# Antibody variants against a plasmid stabilization protein

An arginine on a loop of the plasmid stabilization protein from Pseudomonadota lay among the acidic side chains of an antibody light chain. It marked one part of a site where other arginines alternated with aromatic and aliphatic residues. Variants of the antibody Fv were ranked against this target, each in comparison with the current lead. All structures and outcomes were computed by a predictive model, and none was confirmed by experiment.

Target sequence: MSAVHWTDEALACLEELHAHIGSVDPAAAARMIERLLARTRQLPDHPLSGRTVPDYRRADLRELLERPYRIIYRVSPGQIEIITIKHYRQRLPHQPEALARSTDAN

Starting Fv: VH: EVQLVQSGAEVKKPGESLKISCKGSGYTFTDVYIGWVRQMPGKGLEWMGDINPQSGSTYYSEKFKVQVTISADKSISTAYLQWSSLKASDTAMYYCARFLTRSYDENDYWGQGTLVTVSS VL: DIVMTQTPLSLSVTPGQPASISCRSSQSSEGFLYFDAYHWYLQKPGQSPQLLIYEVSERAEGVPDRFSGSGSGTDFTLKISRVEAEDVGVYYCMQEYLVYFTFGQGTKVEIK

In silico complex, binder last:
Amino acid sequence: MSAVHWTDEALACLEELHAHIGSVDPAAAARMIERLLARTRQLPDHPLSGRTVPDYRRADLRELLERPYRIIYRVSPGQIEIITIKHYRQRLPHQPEALARSTDAN
Amino acid sequence: EVQLVQSGAEVKKPGESLKISCKGSGYTFTDVYIGWVRQMPGKGLEWMGDINPQSGSTYYSEKFKVQVTISADKSISTAYLQWSSLKASDTAMYYCARFLTRSYDENDYWGQGTLVTVSS
Amino acid sequence: DIVMTQTPLSLSVTPGQPASISCRSSQSSEGFLYFDAYHWYLQKPGQSPQLLIYEVSERAEGVPDRFSGSGSGTDFTLKISRVEAEDVGVYYCMQEYLVYFTFGQGTKVEIK
Repeated sequence: MSAVHWTDEALACLEELHAHIGSVDPAAAARMIERLLARTRQLPDHPLSGRTVPDYRRADLRELLERPYRIIYRVSPGQIEIITIKHYRQRLPHQPEALARSTDAN
Repeated sequence: EVQLVQSGAEVKKPGESLKISCKGSGYTFTDVYIGWVRQMPGKGLEWMGDINPQSGSTYYSEKFKVQVTISADKSISTAYLQWSSLKASDTAMYYCARFLTRSYDENDYWGQGTLVTVSS
Repeated sequence: DIVMTQTPLSLSVTPGQPASISCRSSQSSEGFLYFDAYHWYLQKPGQSPQLLIYEVSERAEGVPDRFSGSGSGTDFTLKISRVEAEDVGVYYCMQEYLVYFTFGQGTKVEIK
């Protein structure tokens, strides 16, 4: 069973989504955050259940879909790292090492 | 070839239950959301909600969220739209659809529609 | 709730002439982790809807180049440079915002 770790950038994405949606509908914001968190709960038992990120050619970089968001994570022995959350329409950086910095930092 | 094939037309009475189906083929069913769209006679299109067949996660339009249930059975690549108690105002054409989601798809795919008639 | 307003609601066009349909959204939002997206659909008589234009201006596969989309903010336009008999039907704009899809009320296009 793999341990799940969230990067600071992934947590910041959740905070931004909560604030944005919550400015219009606080209950919807809470529900969206719950859905994103719940979506990752399959990963300890099924670390390869997300498809590989089509933007990269890396078997260890995978994504789960929770429309309109992509939950991008890395798989290593005994560990799962939630790297970032992206909207379907966001461009991804050329290098996967920039996922946590380039898109979240602006 | 991607196809969405819906169950046949239904004629029902108010108060009856109904479950209509949408079977996907030609793609990995669990990779893509399936949505439902209503079109009342002579009226426009209304998005009702959708489902992620892998997770079972659903989203509903506020108008429909207490009126219908969306579900899926991924073992047979089928999504469902269900009413527990039909009303005459549920008379409409119902489409299932696989909406374009950027890098996953180059197009939408729609079922042929299921006509539901509810009359006393 | 989002409301998508189309104008005109009905349009009668001489074959070979241009047509233009406008769509206005009651709200929009773009940002780092959230986007509005705007799409155009055609429903030909007796058929299921088909995607014409996605993300404001991108033609779906197989759509002729006489169809074009443009717009920004909350105001969007679909243009048909030369209307043909096969273009008859009802055109819908649709806004994708967060998890929600919202269709306009439709514009019926006929050949006169």

Binder residues are labelled HC (heavy chain) or LC (light chain), and unlabelled residues belong to the target. Numbering runs sequentially along each chain.

## Trial 1: LC Y97->N

LC Y97, in CDR-L3, formed a hydrogen bond with target H20 before it was swapped for asparagine. Predicted binding was far weaker, and the starting design remained the current lead. The variant could not be placed reliably on the target. Asparagine can also form hydrogen bonds, but it may have lacked the reach or bulk of tyrosine.

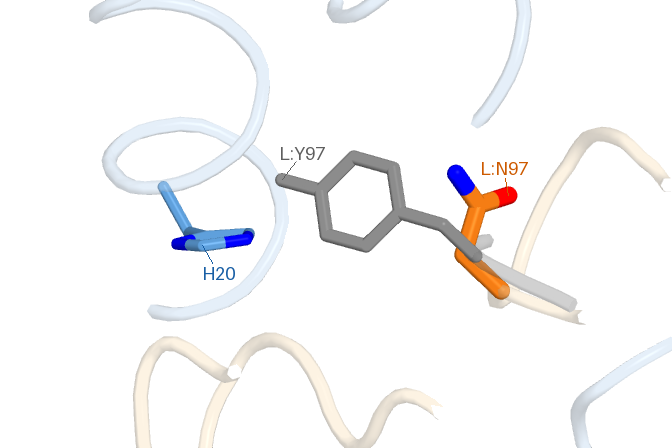
LC Y97->N near H20, overlaid on the earlier pose, with the old side chain gray, the new one orange and the target blue. These views use one predicted model apiece and draw its polar contacts as dashes; the description keeps to bonds found in a majority of the models.

## Trial 2: LC Y34->G and LC V99->P

Glycine replaced LC Y34, which rested against H20, and proline replaced LC V99, whose backbone hydrogen-bonded to R67. The pair was predicted to be severely damaging and left the binding geometry uncertain. Glycine removes the ring, while proline constrains the backbone and lacks an amide hydrogen, so either swap could have been responsible.

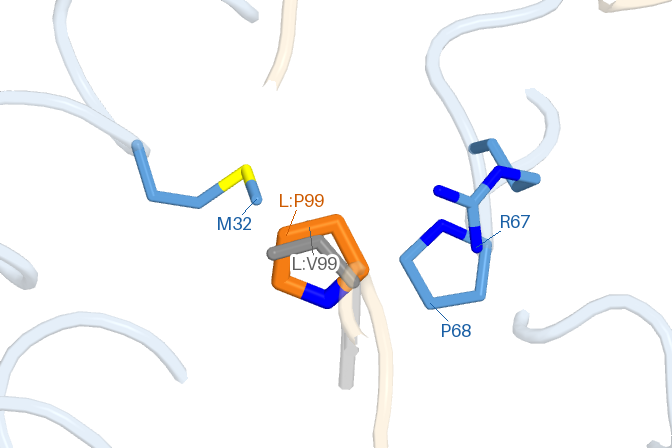
LC V99->P overlaid on the earlier pose, with M32, R67 and P68.

## Trial 3: HC N52->L

In CDR-H2, HC N52 hydrogen-bonded to the backbone of L65. Its swap to leucine was predicted to be neutral and was not kept. The leucine lay against L65, and elsewhere LC F35 lost contact with R89. Nonpolar contact from a side chain of similar shape plausibly made up for the missing bond.

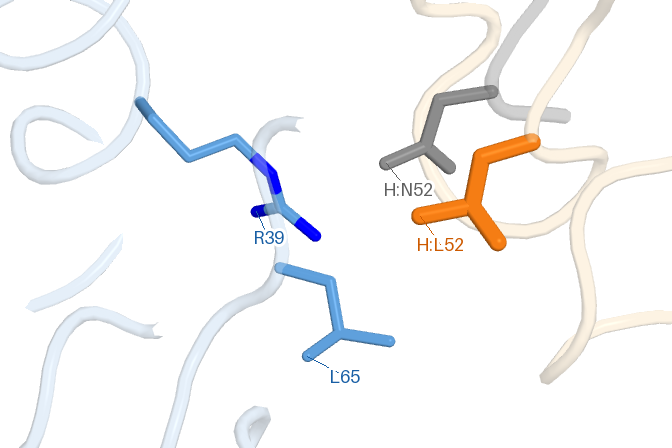
HC N52->L with R39 and L65.

## Trial 4: LC A37->N

LC A37, a small CDR-L1 residue touching R89, became asparagine. This was predicted to weaken binding, and the current lead stood. No dependable arrangement emerged, leaving only the conjecture that a short polar group fitted poorly where the methyl had been.

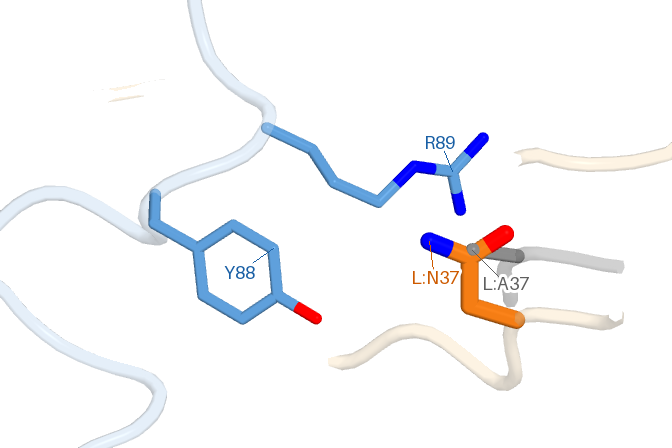
LC A37->N with Y88 and R89.

## Trial 5: LC A37->D

The same alanine beside R89 was next swapped for aspartate. This variant was expected to be a weaker binder and was set aside. Its contacts could not be assigned with confidence, but a negative charge near the arginine was apparently not sufficient in itself.

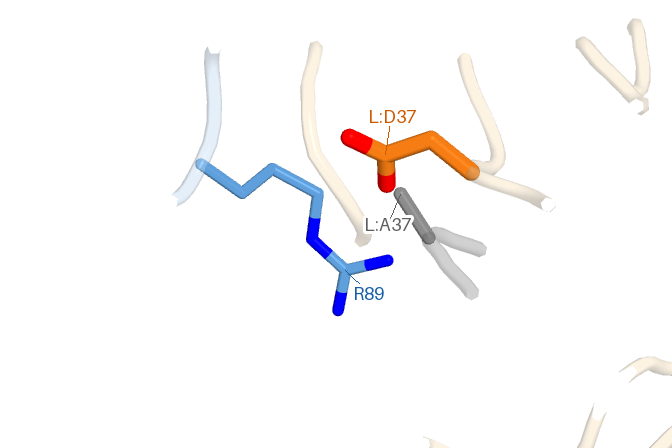
LC A37->D with R89.

## Trial 6: HC Q54->W and HC R102->L

Tryptophan replaced HC Q54, a hydrogen-bond partner of R39, while leucine replaced HC R102, which only grazed Y88 and R89. Together the swaps were predicted to be deleterious, and neither was retained. The modelled complex was too uncertain to interpret. Hydrophobic groups may have suited these polar surroundings poorly, although the two effects could not be separated.

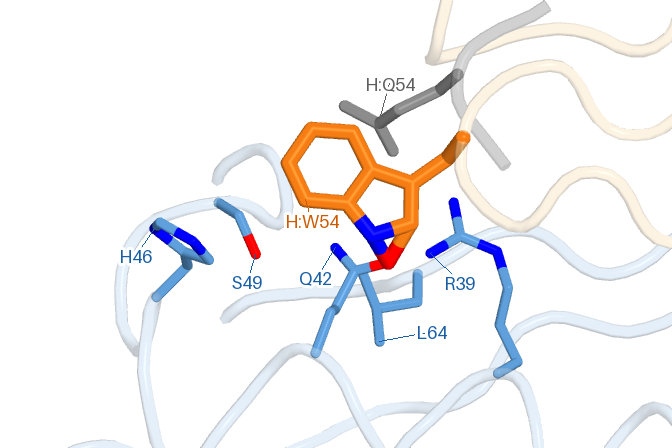
HC Q54->W with R39, Q42, H46, S49 and L64.

## Trial 7: LC F35->Y

LC F35, whose ring lay against H87, R89 and Q90, became tyrosine. The swap was predicted to be tolerated, without displacing the current lead. Tyrosine still met H87 and Q90 but no longer R89, and HC S57 lost its hydrogen bond to R35. The added hydroxyl seemed to offer no net benefit.

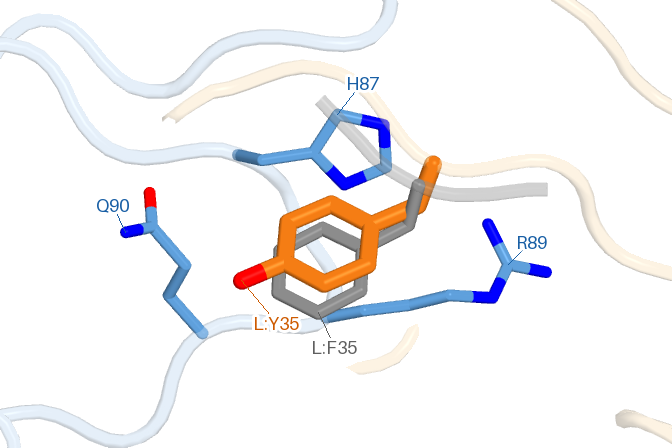
LC F35->Y with H87, R89 and Q90.

## Trial 8: LC F35->D and LC A37->E

Aspartate replaced the LC F35 ring beside H87, R89 and Q90, and glutamate replaced LC A37 beside R89. Predicted binding was stronger, and the double variant became the current lead.

LC E37 lay along R89, whereas LC D35 had no consistent partner. HC D31 gained a salt bridge to R51 and the HC L100 backbone a hydrogen bond to R89. Against this, the LC L33 backbone lost its bond to Y69, and HC R102 approached the like charge of R91. Added acidity may have complemented this basic region, with glutamate's longer chain fitting at LC 37 where asparagine and aspartate had not. Neither swap could be credited alone.

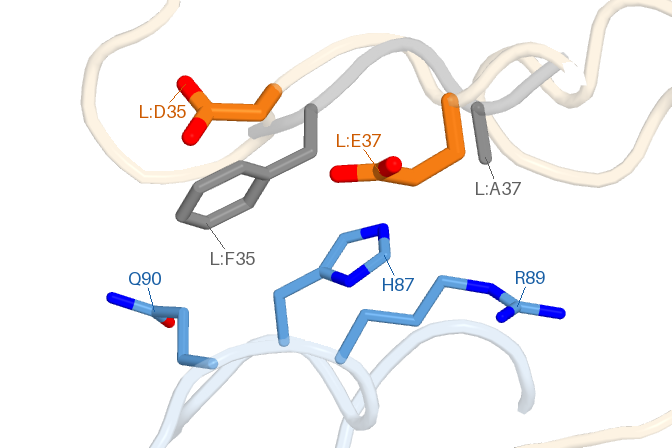
LC F35->D and LC A37->E with H87, R89 and Q90.

## Trial 9: LC Y34->I and LC E55->W

LC Y34, now against H87, became isoleucine, and LC E55, which touched R89 and formed a salt bridge with it, became tryptophan. The combination was predicted to weaken binding greatly and was dropped. The antibody shifted, bringing LC I34 to H20 and I21 and LC W55 to L65 and R67, while HC S57, HC T58 and HC Y59 lost contacts with R35. Exchanging an acidic partner of R89 for a bulky ring was a plausible cause, but loss of the tyrosine may also have mattered.

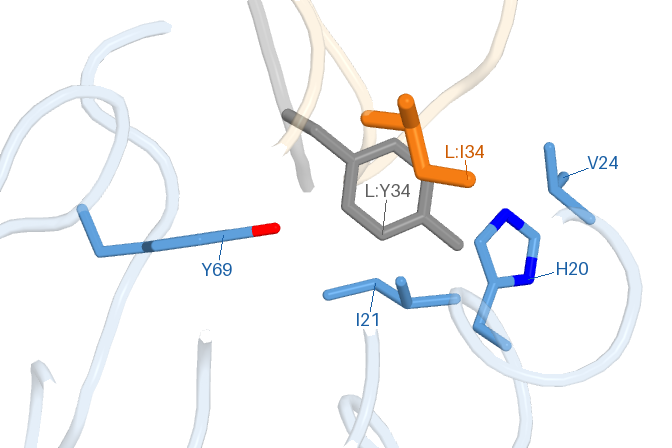
LC Y34->I with H20, I21, V24 and Y69, the old binder overlaid on the new pose.

## Trial 10: LC L98->F

LC L98 made only glancing contact with I21, R67, P68 and Y69. Swapping it for phenylalanine was predicted to be advantageous, and the change was carried forward. The ring settled against I21 and M32, probably filling a hydrophobic patch more fully than leucine had.

Elsewhere, HC Q54 gained a hydrogen bond to Q42 and LC Y34 reached R89. HC D31 traded its R51 salt bridge for simple contact, and HC R102 and HC S103 lost hydrogen bonds to R89 and R51, respectively.

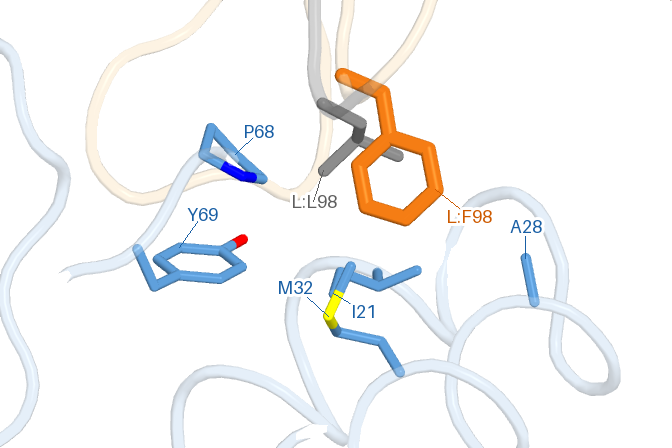
LC L98->F with I21, A28, M32, P68 and Y69.

## Trial 11: HC N52->T

HC N52, still bonded to the L65 backbone, was swapped for threonine. The result was expected to be a much weaker binder, so asparagine stayed. Threonine scarcely reached L65 and R67, the antibody moved, and HC Q54 lost its bonds to Q42 and the S49 backbone. Since leucine had been tolerated in an earlier background, threonine's shorter, beta-branched shape seemed a likelier cause than the lost L65 bond alone.

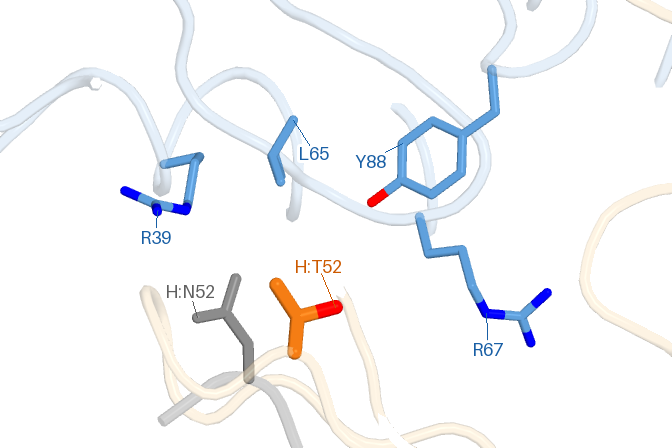
HC N52->T with R39, L65, R67 and Y88.

## Trial 12: HC F29->S

Serine replaced HC F29, a CDR-H1 residue with no sustained contact with the target. The swap was predicted to strengthen binding and entered the current lead. Serine did not engage the target either, but nearby HC D31 left R51 to form a salt bridge with R39, touch L65 and hydrogen-bond to its backbone. HC Q54 lost its bond to the S49 backbone. The effect was presumably indirect, with removal of the ring allowing the loop to settle differently.

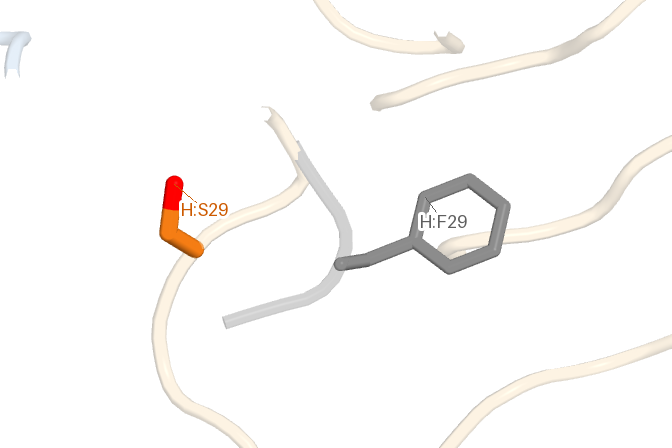
HC F29->S, the old binder overlaid on the new pose, with no target residue near enough to draw.

## Trial 13: HC R102->Q

Glutamine replaced HC R102, which by now hydrogen-bonded to the backbones of Y88 and R89 and lay against R89 and R91, despite the nearby positive charge. Predicted binding was weaker, and arginine was retained. Glutamine instead touched and hydrogen-bonded to R67, while the bonds from HC N52 to L65, HC L100 to R89 and HC S103 to R51 disappeared. Arginine's hold on the target loop apparently outweighed any repulsion from R91.

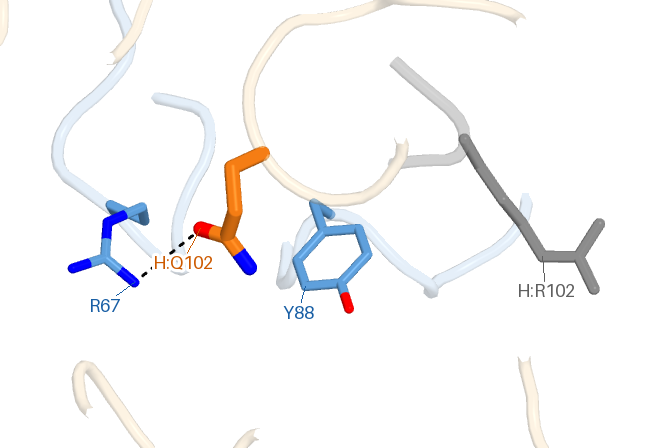
HC R102->Q with R67 and Y88, the old binder overlaid on the new pose.

## Trial 14: HC S103->H

HC S103 touched R70 and bonded to R51 through its backbone. Histidine in its place was predicted to be neutral, leaving the current lead unchanged. It hydrogen-bonded to target D55, and HC Y104 to E63, but HC N52 lost its bond to L65. These gains and losses may have roughly cancelled.

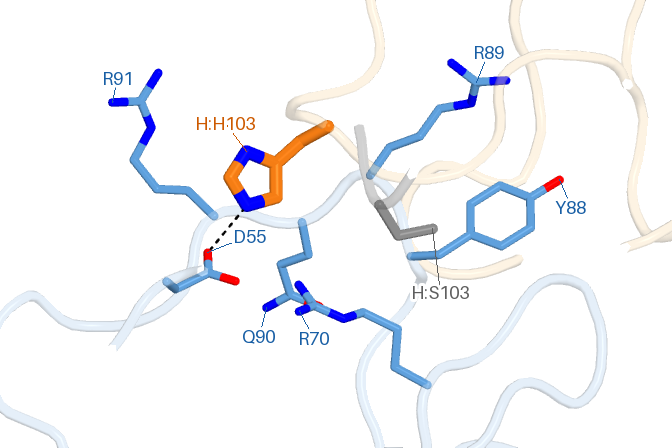
HC S103->H with D55, R70, Y88, R89, Q90 and R91, the old binder overlaid on the new pose.

## Trial 15: HC S103->T

The same serine, next to R51 and R70, became threonine. Predicted binding was about the same, and the swap was not adopted. Threonine preserved the R70 contact, HC Y104 moved from L65 to P54, and the contacts of HC L100 with R89 and LC E96 with Y88 were reduced. The position seemed able to accommodate polar residues of different sizes.

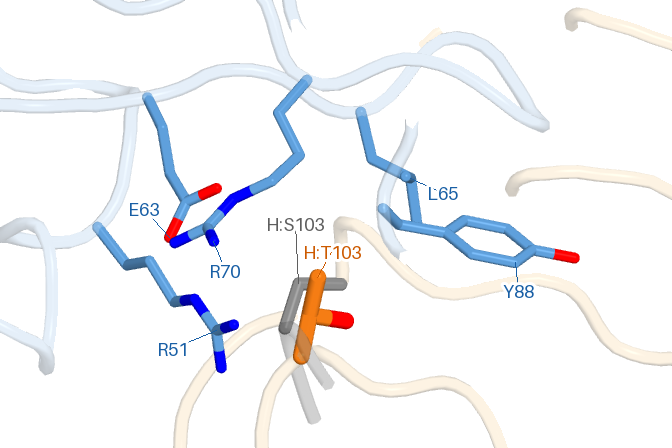
HC S103->T with R51, E63, L65, R70 and Y88.

## The resulting design

The best design overall came from trial 12 and carried HC F29->S, LC F35->D, LC A37->E and LC L98->F. Its predicted binding was far stronger than that of the start, and its interface was modelled with confidence.

Final Fv: VH: EVQLVQSGAEVKKPGESLKISCKGSGYTSTDVYIGWVRQMPGKGLEWMGDINPQSGSTYYSEKFKVQVTISADKSISTAYLQWSSLKASDTAMYYCARFLTRSYDENDYWGQGTLVTVSS VL: DIVMTQTPLSLSVTPGQPASISCRSSQSSEGFLYDDEYHWYLQKPGQSPQLLIYEVSERAEGVPDRFSGSGSGTDFTLKISRVEAEDVGVYYCMQEYFVYFTFGQGTKVEIK

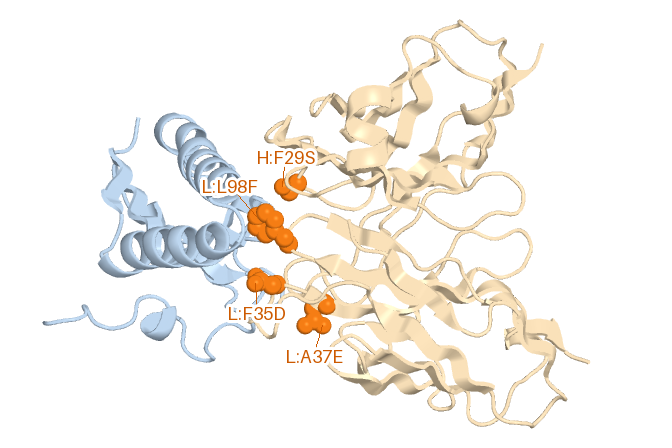
The whole final complex, with the target pale blue, the binder pale orange and side chains that differ from the start as orange spheres.

## What the predictions favored

The predictions favored acidic side chains facing the target's arginines. LC E55 and LC E96 formed salt bridges with R89, HC D50 with R67, and HC D31 with R39. The acidic CDR-L1 pair was favored as a unit, with LC E37 alongside R89 and LC D35 ultimately hydrogen-bonded to H20.

Aromatic residues supplied much of the remaining contact. Phenylalanine was preferred to leucine at LC 98, against I21, M32 and P68, and tyrosine to asparagine at LC 97. HC Y33, HC Y59 and LC F101 surrounded R67, although they were never varied. On the heavy chain, the predictions favored arginine at HC 102 and a small serine at HC 29, and they accepted asparagine or leucine at HC 52 and several polar residues at HC 103.

The single swaps to avoid, by these predictions, were threonine at HC 52, glutamine at HC 102, asparagine at LC 97, and asparagine or aspartate at LC 37. Paired swaps argued, less specifically, against losing the LC Y34 ring, placing proline at LC 99, or putting tryptophan where HC Q54 and LC E55 offered polar partners to the target's arginines.